Client: Which surface of the target, an archaeal gamma carbonic anhydrase family protein, does this minibinder cover?

Target: MPLIEYFGKLPKVHPKAYVSPNAFVSGSVELDEGASIFDYAVVRGDFSTIKIGKYSNIQDNCSVHAGVTPCIIGDYVTVGHGAVVHGATIGNYVIVGINSTVLDGAVIGDRCIIGAGAVVTPNTKIPSNSLVLGNPAKPVKELEERHIATIKLSAESYAELAQKYKQLLEGKK

Starting binder: DDEEDMELVAQDDDEDIRDLMHALLGVPYSEDGGGVSKEQVQRFRDWQIEHFRELVARKKAERRRRQ

Backbone model:
Amino acid sequence: MPLIEYFGKLPKVHPKAYVSPNAFVSGSVELDEGASIFDYAVVRGDFSTIKIGKYSNIQDNCSVHAGVTPCIIGDYVTVGHGAVVHGATIGNYVIVGINSTVLDGAVIGDRCIIGAGAVVTPNTKIPSNSLVLGNPAKPVKELEERHIATIKLSAESYAELAQKYKQLLEGKK
Amino acid sequence: DDEEDMELVAQDDDEDIRDLMHALLGVPYSEDGGGVSKEQVQRFRDWQIEHFRELVARKKAERRRRQ
Repeated sequence: MPLIEYFGKLPKVHPKAYVSPNAFVSGSVELDEGASIFDYAVVRGDFSTIKIGKYSNIQDNCSVHAGVTPCIIGDYVTVGHGAVVHGATIGNYVIVGINSTVLDGAVIGDRCIIGAGAVVTPNTKIPSNSLVLGNPAKPVKELEERHIATIKLSAESYAELAQKYKQLLEGKK
Repeated sequence: DDEEDMELVAQDDDEDIRDLMHALLGVPYSEDGGGVSKEQVQRFRDWQIEHFRELVARKKAERRRRQ
């Protein structure tokens, strides 16, 4: 079982959420309805809380860590393969691109896309409705309503995928 | 609303698709090269529309089974 109690704090996983048997999840972590954590992701709430909202997905090989600063991830968020979210606040309807990094005290508004490999440096405030690229990452374009629909449906697609894996693995037990 | 969402998704232009492919698949975000061709963008768009259409259909079927 990949859920680890850390000094009296056990991760709270909603019954309709999914955590891969190959993930590592410890401490003060709350995983909401329809949310998912995929293979080889590490989600660790040692000093402060990690919250992961409804229908959000933490993809393969991600690191989500709440050291001194809490890590708050909203609803319908996709945290792409290999991304790092360290002590940051991320709004609703966000894509955190493959291998990107979001650092302590950063605040990402709702309806944003963080490009692959981008580095959102500490304490950076990204306004809602932004496409954000580069290292250091900067907003380069405002997103339109149609982007939000795609972000939502992409997150829902991953939530469905997670439920399929959950069912498959339960059938093998 | 799923129908409204599908109408909005259908409005994605080539640049929108390139932004998504960059973030979701890790392809280079490039005006100057290293990115995907117009043909690859069109294939992704077609796949995405069909994929989301199928997702929405499955969601509707699941709701009916619960009722």

Consultant: It covers the target's helix from E145 to K164 and the neighboring strands and loops. All structures and outcomes here are computed, not measured in an assay. Each variant is compared with the best design so far, the reference.

Client: Take D12N/F52M. The binder's loop residue D12 hydrogen-bonds to target T150, and F52, in its third helix, lies against T150, L153 and S154. Is this variant predicted to bind less well than the start?

Consultant: No, better, so it becomes the reference. N12 keeps the hydrogen bond and adds contact with target R146, while M52 retains L153 and S154. A slimmer side chain may fit better at 52, but either change could be responsible.

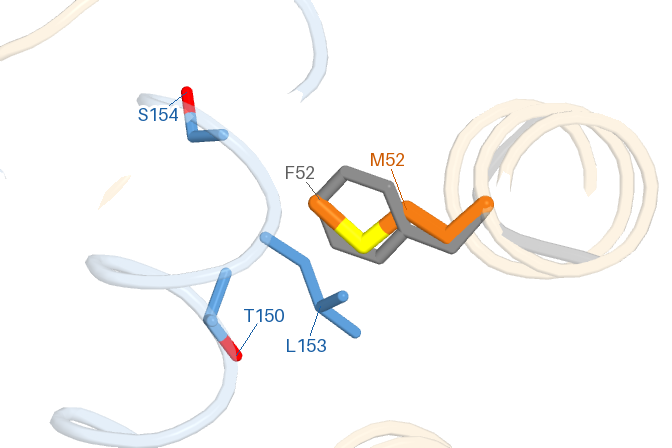
F52M beside target T150, L153 and S154, with the old side chain gray, the new one orange and target residues blue. Dashes in these pictures mark polar contacts in a single prediction; a bond that most other predictions lack is treated as absent in the text.

Client: In the binder's first helix, L8 rests on target E145, R146 and A149; in its second, E15 forms a salt bridge with K141. Good or bad for predicted binding: L8M/E15K?

Consultant: Bad. M8 keeps the same partners, but K15 hardly reaches K141. Replacing an attractive charge with a repulsive one is the likelier cause, though it isn't isolated.

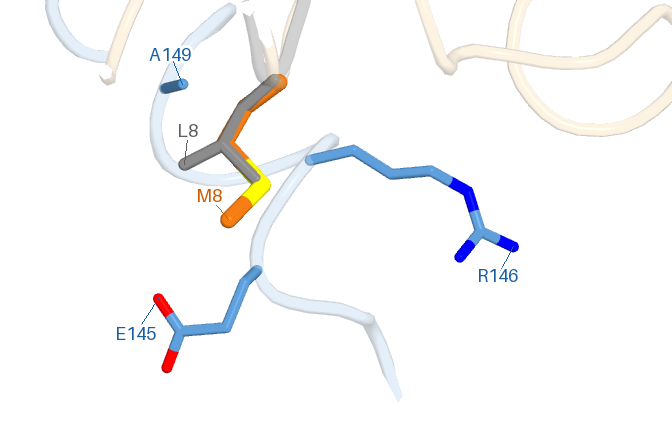
L8M with target E145, R146 and A149.

Client: Binder L24, in the second helix, touches target I95, and L55, in the third, lies along E156, S157 and E160. Would L24D/L55V be a step backward in the predictions?

Consultant: Yes, a large one. D24 only grazes I95 and I98, and V55 keeps just S157. A charge beside hydrophobic residues and a shorter reach at 55 could both hurt.

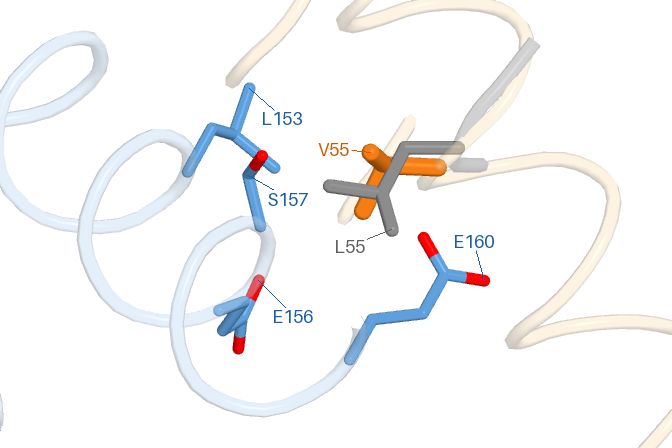
L55V with target L153, E156, S157 and E160.

Client: Is L55N alone, at that same helix contact, expected to bind less well than the reference?

Consultant: Yes, far less well. N55 scarcely meets leucine's partners, and the salt bridge from binder D13 to target R146 also goes. The site seems to need a longer, nonpolar side chain against the carbon stems of the glutamates.

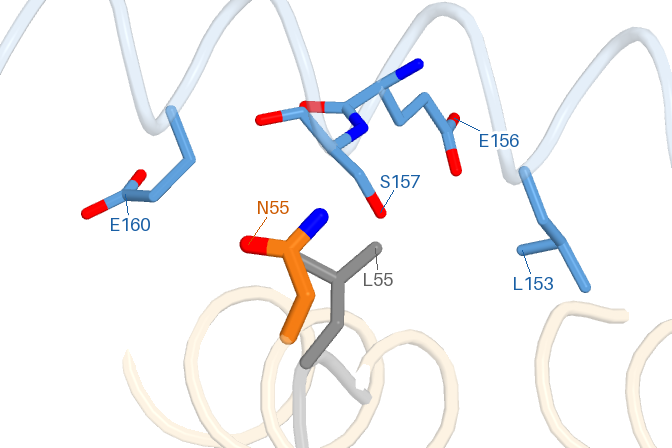
L55N with target L153, E156, S157 and E160.

Client: Binder D5, in the first helix, touches target A149 and L153 and pairs with K152. D16, in the second, pairs with R146 and hydrogen-bonds to H147. Is D5G/D16E good or bad for modelled binding?

Consultant: Very bad. G5 loses nearly all contact, and E16 keeps its salt bridge but not the hydrogen bond. Binder L8, V9 and D13 lose contacts too. Glycine may loosen the first helix, but the changes can't be separated.

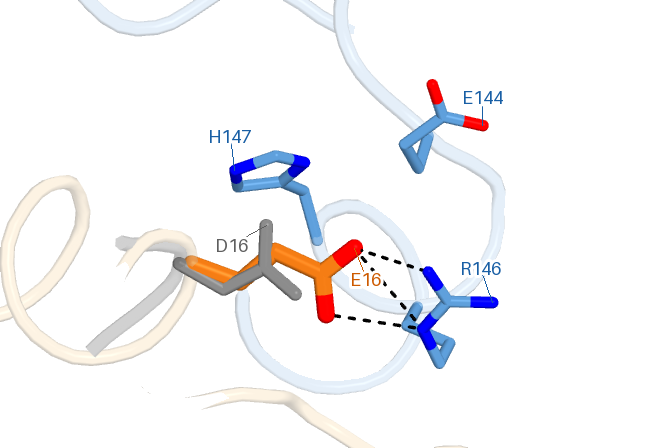
D16E with target E144, R146 and H147.

Client: In the binder's third helix, R58 pairs with target E160, though close to the like-charged K164, and K59 pairs with E156. Would R58Q/K59R be a predicted setback?

Consultant: Yes, binding is expected to worsen. R59 still pairs with E156, but Q58 largely lets go of E160. That lost salt bridge plausibly outweighs any relief from K164.

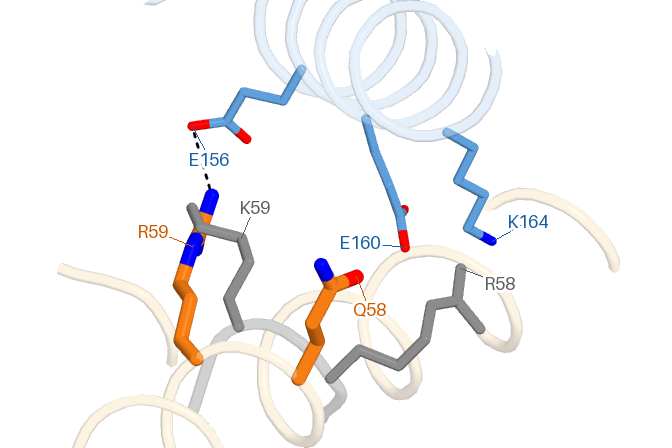
R58Q/K59R with target E156, E160 and K164.

Client: D5Q/Y29H alters the binder's partner for K152 and a loop tyrosine resting on target L131 and L133. Should we expect weaker binding?

Consultant: Yes, it is predicted to be weaker. Q5 hydrogen-bonds to E156 and the A149 backbone but forms no salt bridge, and H29 touches only L133. The new bonds apparently don't repay the lost charge pairing or hydrophobic cover.

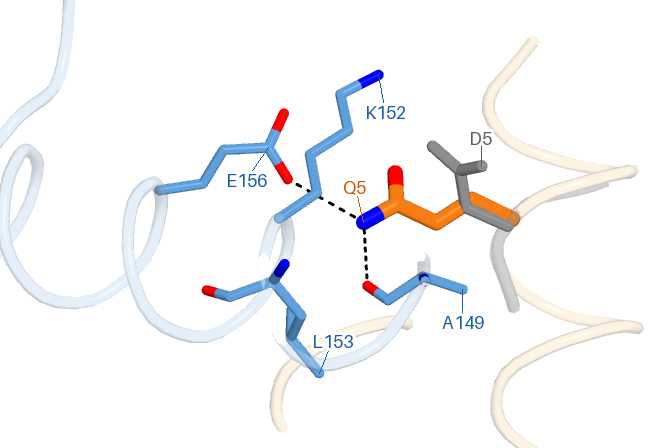
D5Q with target A149, K152, L153 and E156.

Client: Back to the binder's leucine along E156, S157 and E160. Good or bad in the model: L55M?

Consultant: Neither, so the reference stays. M55 trades E160 for L153, and binder M6 also reaches L153. Methionine probably supplies the nonpolar length that asparagine lacks.

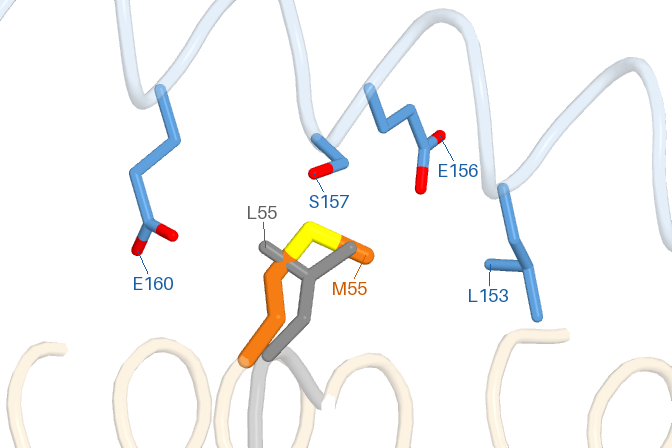
L55M with target L153, E156, S157 and E160.

Client: Binder M52 sits against target L153 and S154. Would M52L be a computed step backward?

Consultant: No, a step forward, and it is the new reference. L52 touches only L153, so added contact doesn't explain the gain. Leucine, being less flexible, may pay less to settle there.

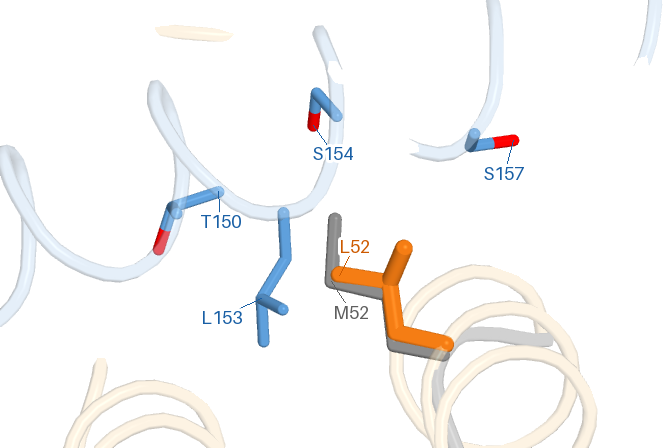
M52L with target T150, L153, S154 and S157.

Client: In the binder's second helix, E15 and D19 both pair with target K141, and D19 hydrogen-bonds to H147. Is E15D/D19I predicted to bind less well?

Consultant: No, better, and both changes carry forward. D15 keeps the salt bridge, while I19 gives up its polar partners for I113 and L131 on the target's strands. Covering that hydrophobic patch while K141 stays paired is a plausible reason, though neither change appears alone.

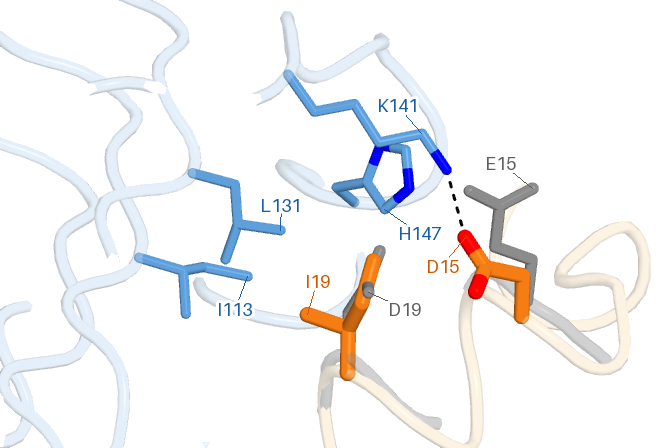
D19I/E15D with target I113, L131, K141 and H147.

Client: Binder L24 touches target I95, and loop residue E31 just brushes V140. Good or bad for expected binding: L24F/E31P?

Consultant: Neither, and the reference stands. F24 keeps I95 and adds S154, while P31 has no lasting target contact. Both may be tolerated, or their effects may cancel.

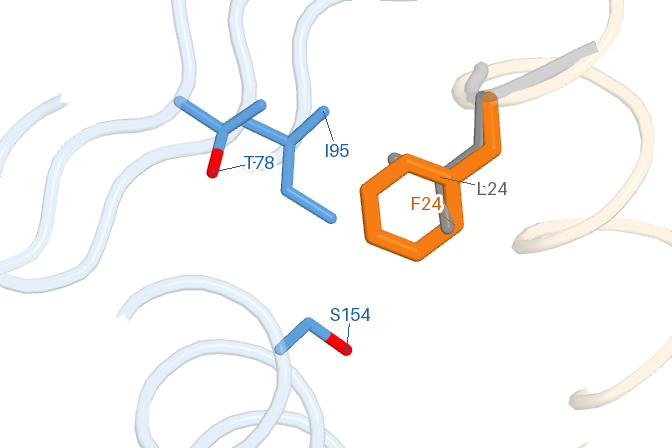
L24F with target T78, I95 and S154.

Client: Would E31P alone, at that faint V140 contact, move the prediction backward?

Consultant: No, it is more like standing still. Proline again makes no stable contact, and glutamate probably has little to lose.

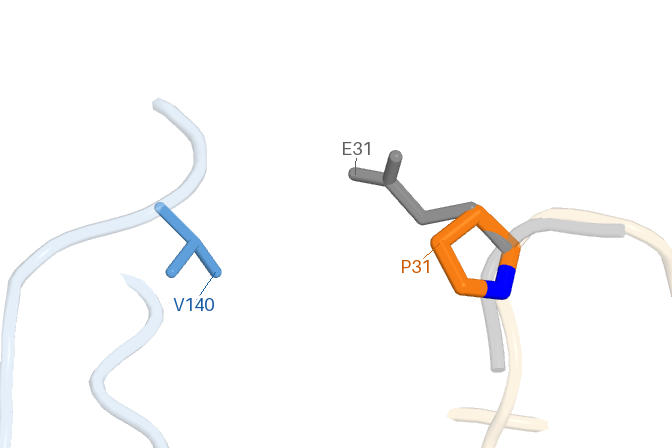
E31P with target V140.

Client: Binder N12 hydrogen-bonds to target T150, and L52 leans on L153. Would N12Q/L52Q bind less well in the model?

Consultant: Yes, less well. Q12 touches T150 without the hydrogen bond, Q52 puts a polar group against L153, and binder D5 and V9 lose contacts. Either change could account for the decline.

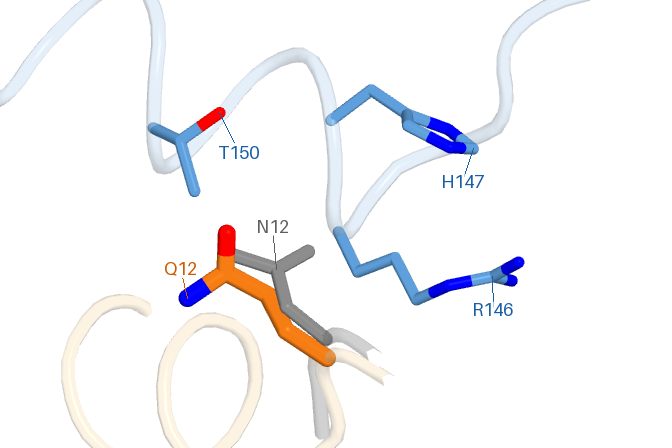
N12Q with target R146, H147 and T150.

Client: And L24F by itself, beside target I95: good or bad for predicted binding?

Consultant: Neither. The ring again reaches I95 and S154. The site seems to have room for a larger hydrophobic group without rewarding it.

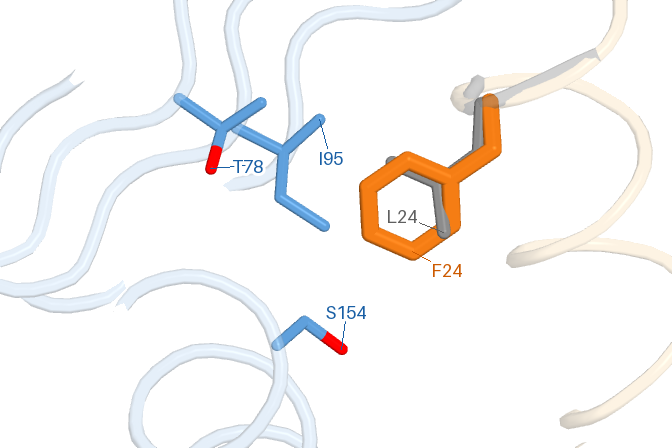
L24F with target T78, I95 and S154.

Client: In the binder's loops, D13 now only skims target R146, and V36 has no regular partner. Would D13N/V36S be a modelled step backward?

Consultant: No, it holds about level and isn't kept. N13 skims R146 too, and S36 makes no lasting contact, so both positions appear peripheral here.

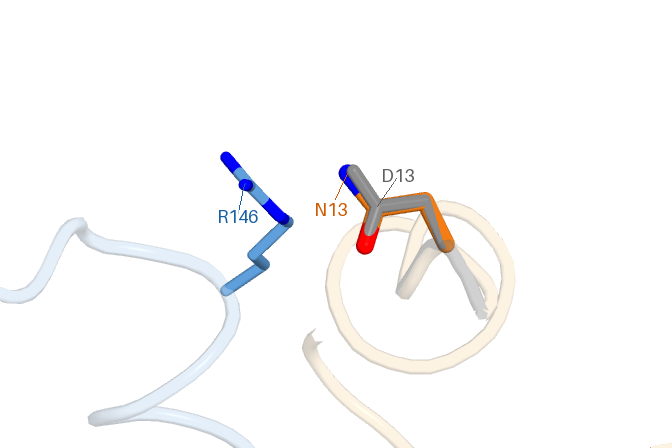
D13N with target R146.

Client: Binder D1 has no settled target contact, while H51, in the third helix, hydrogen-bonds to S157. Is D1S/H51N expected to bind less well?

Consultant: No, about as well, leaving the reference unchanged. S1 remains free, and N51 keeps the bond to S157, suggesting an amide can stand in for the ring.

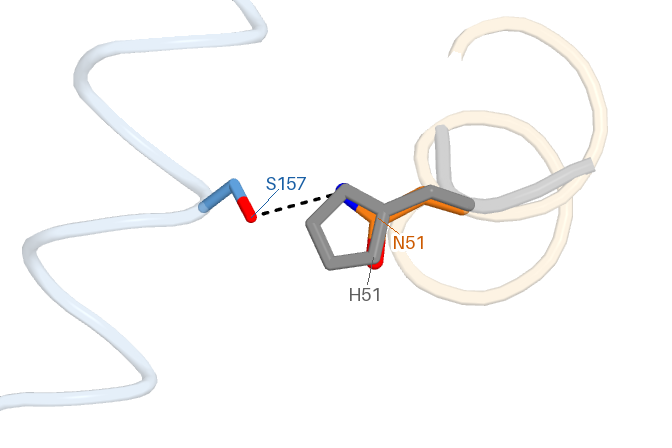
H51N with target S157.

Client: Which design comes out best?

Consultant: The one carrying D12N/E15D/D19I/F52L. It is predicted to bind far better than the start, with a confidently modelled interface.

Final binder: DDEEDMELVAQNDDDDIRILMHALLGVPYSEDGGGVSKEQVQRFRDWQIEHLRELVARKKAERRRRQ

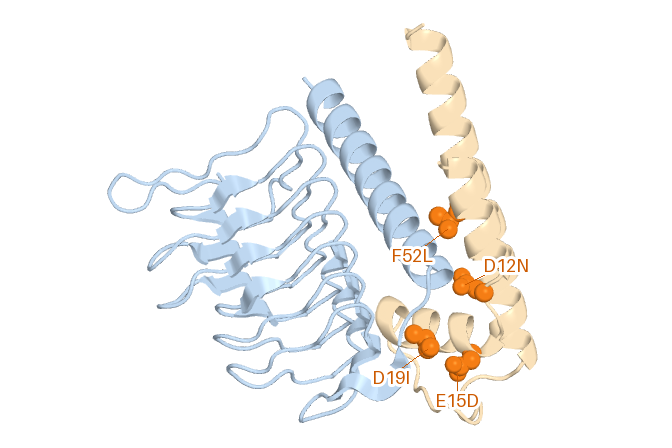
The final complex, with the target pale blue, the binder pale orange and side chains that differ from the start as orange spheres.

Client: What does this target want from a binder?

Consultant: The predictions favor nonpolar side chains against its helix: leucine at binder 52 beside L153, and leucine or methionine at 55 along E156 and S157. On the strands, they favor isoleucine at 19 over I113 and L131, and leucine or phenylalanine at 24 against I95.

Around these, the favored designs have acids at binder 5, 15 and 16 facing target K152, K141 and R146, and bases at 58 and 59 facing E160 and E156. Asparagine at 12 and histidine or asparagine at 51 hydrogen-bond to T150 and S157. Much of this evidence comes from paired changes.

The clearest thing to avoid is a short polar residue at 55. Less certainly, the predictions disfavor polar groups at 24 or 52, a positive charge facing K141, and removing the charge at 5 or 58.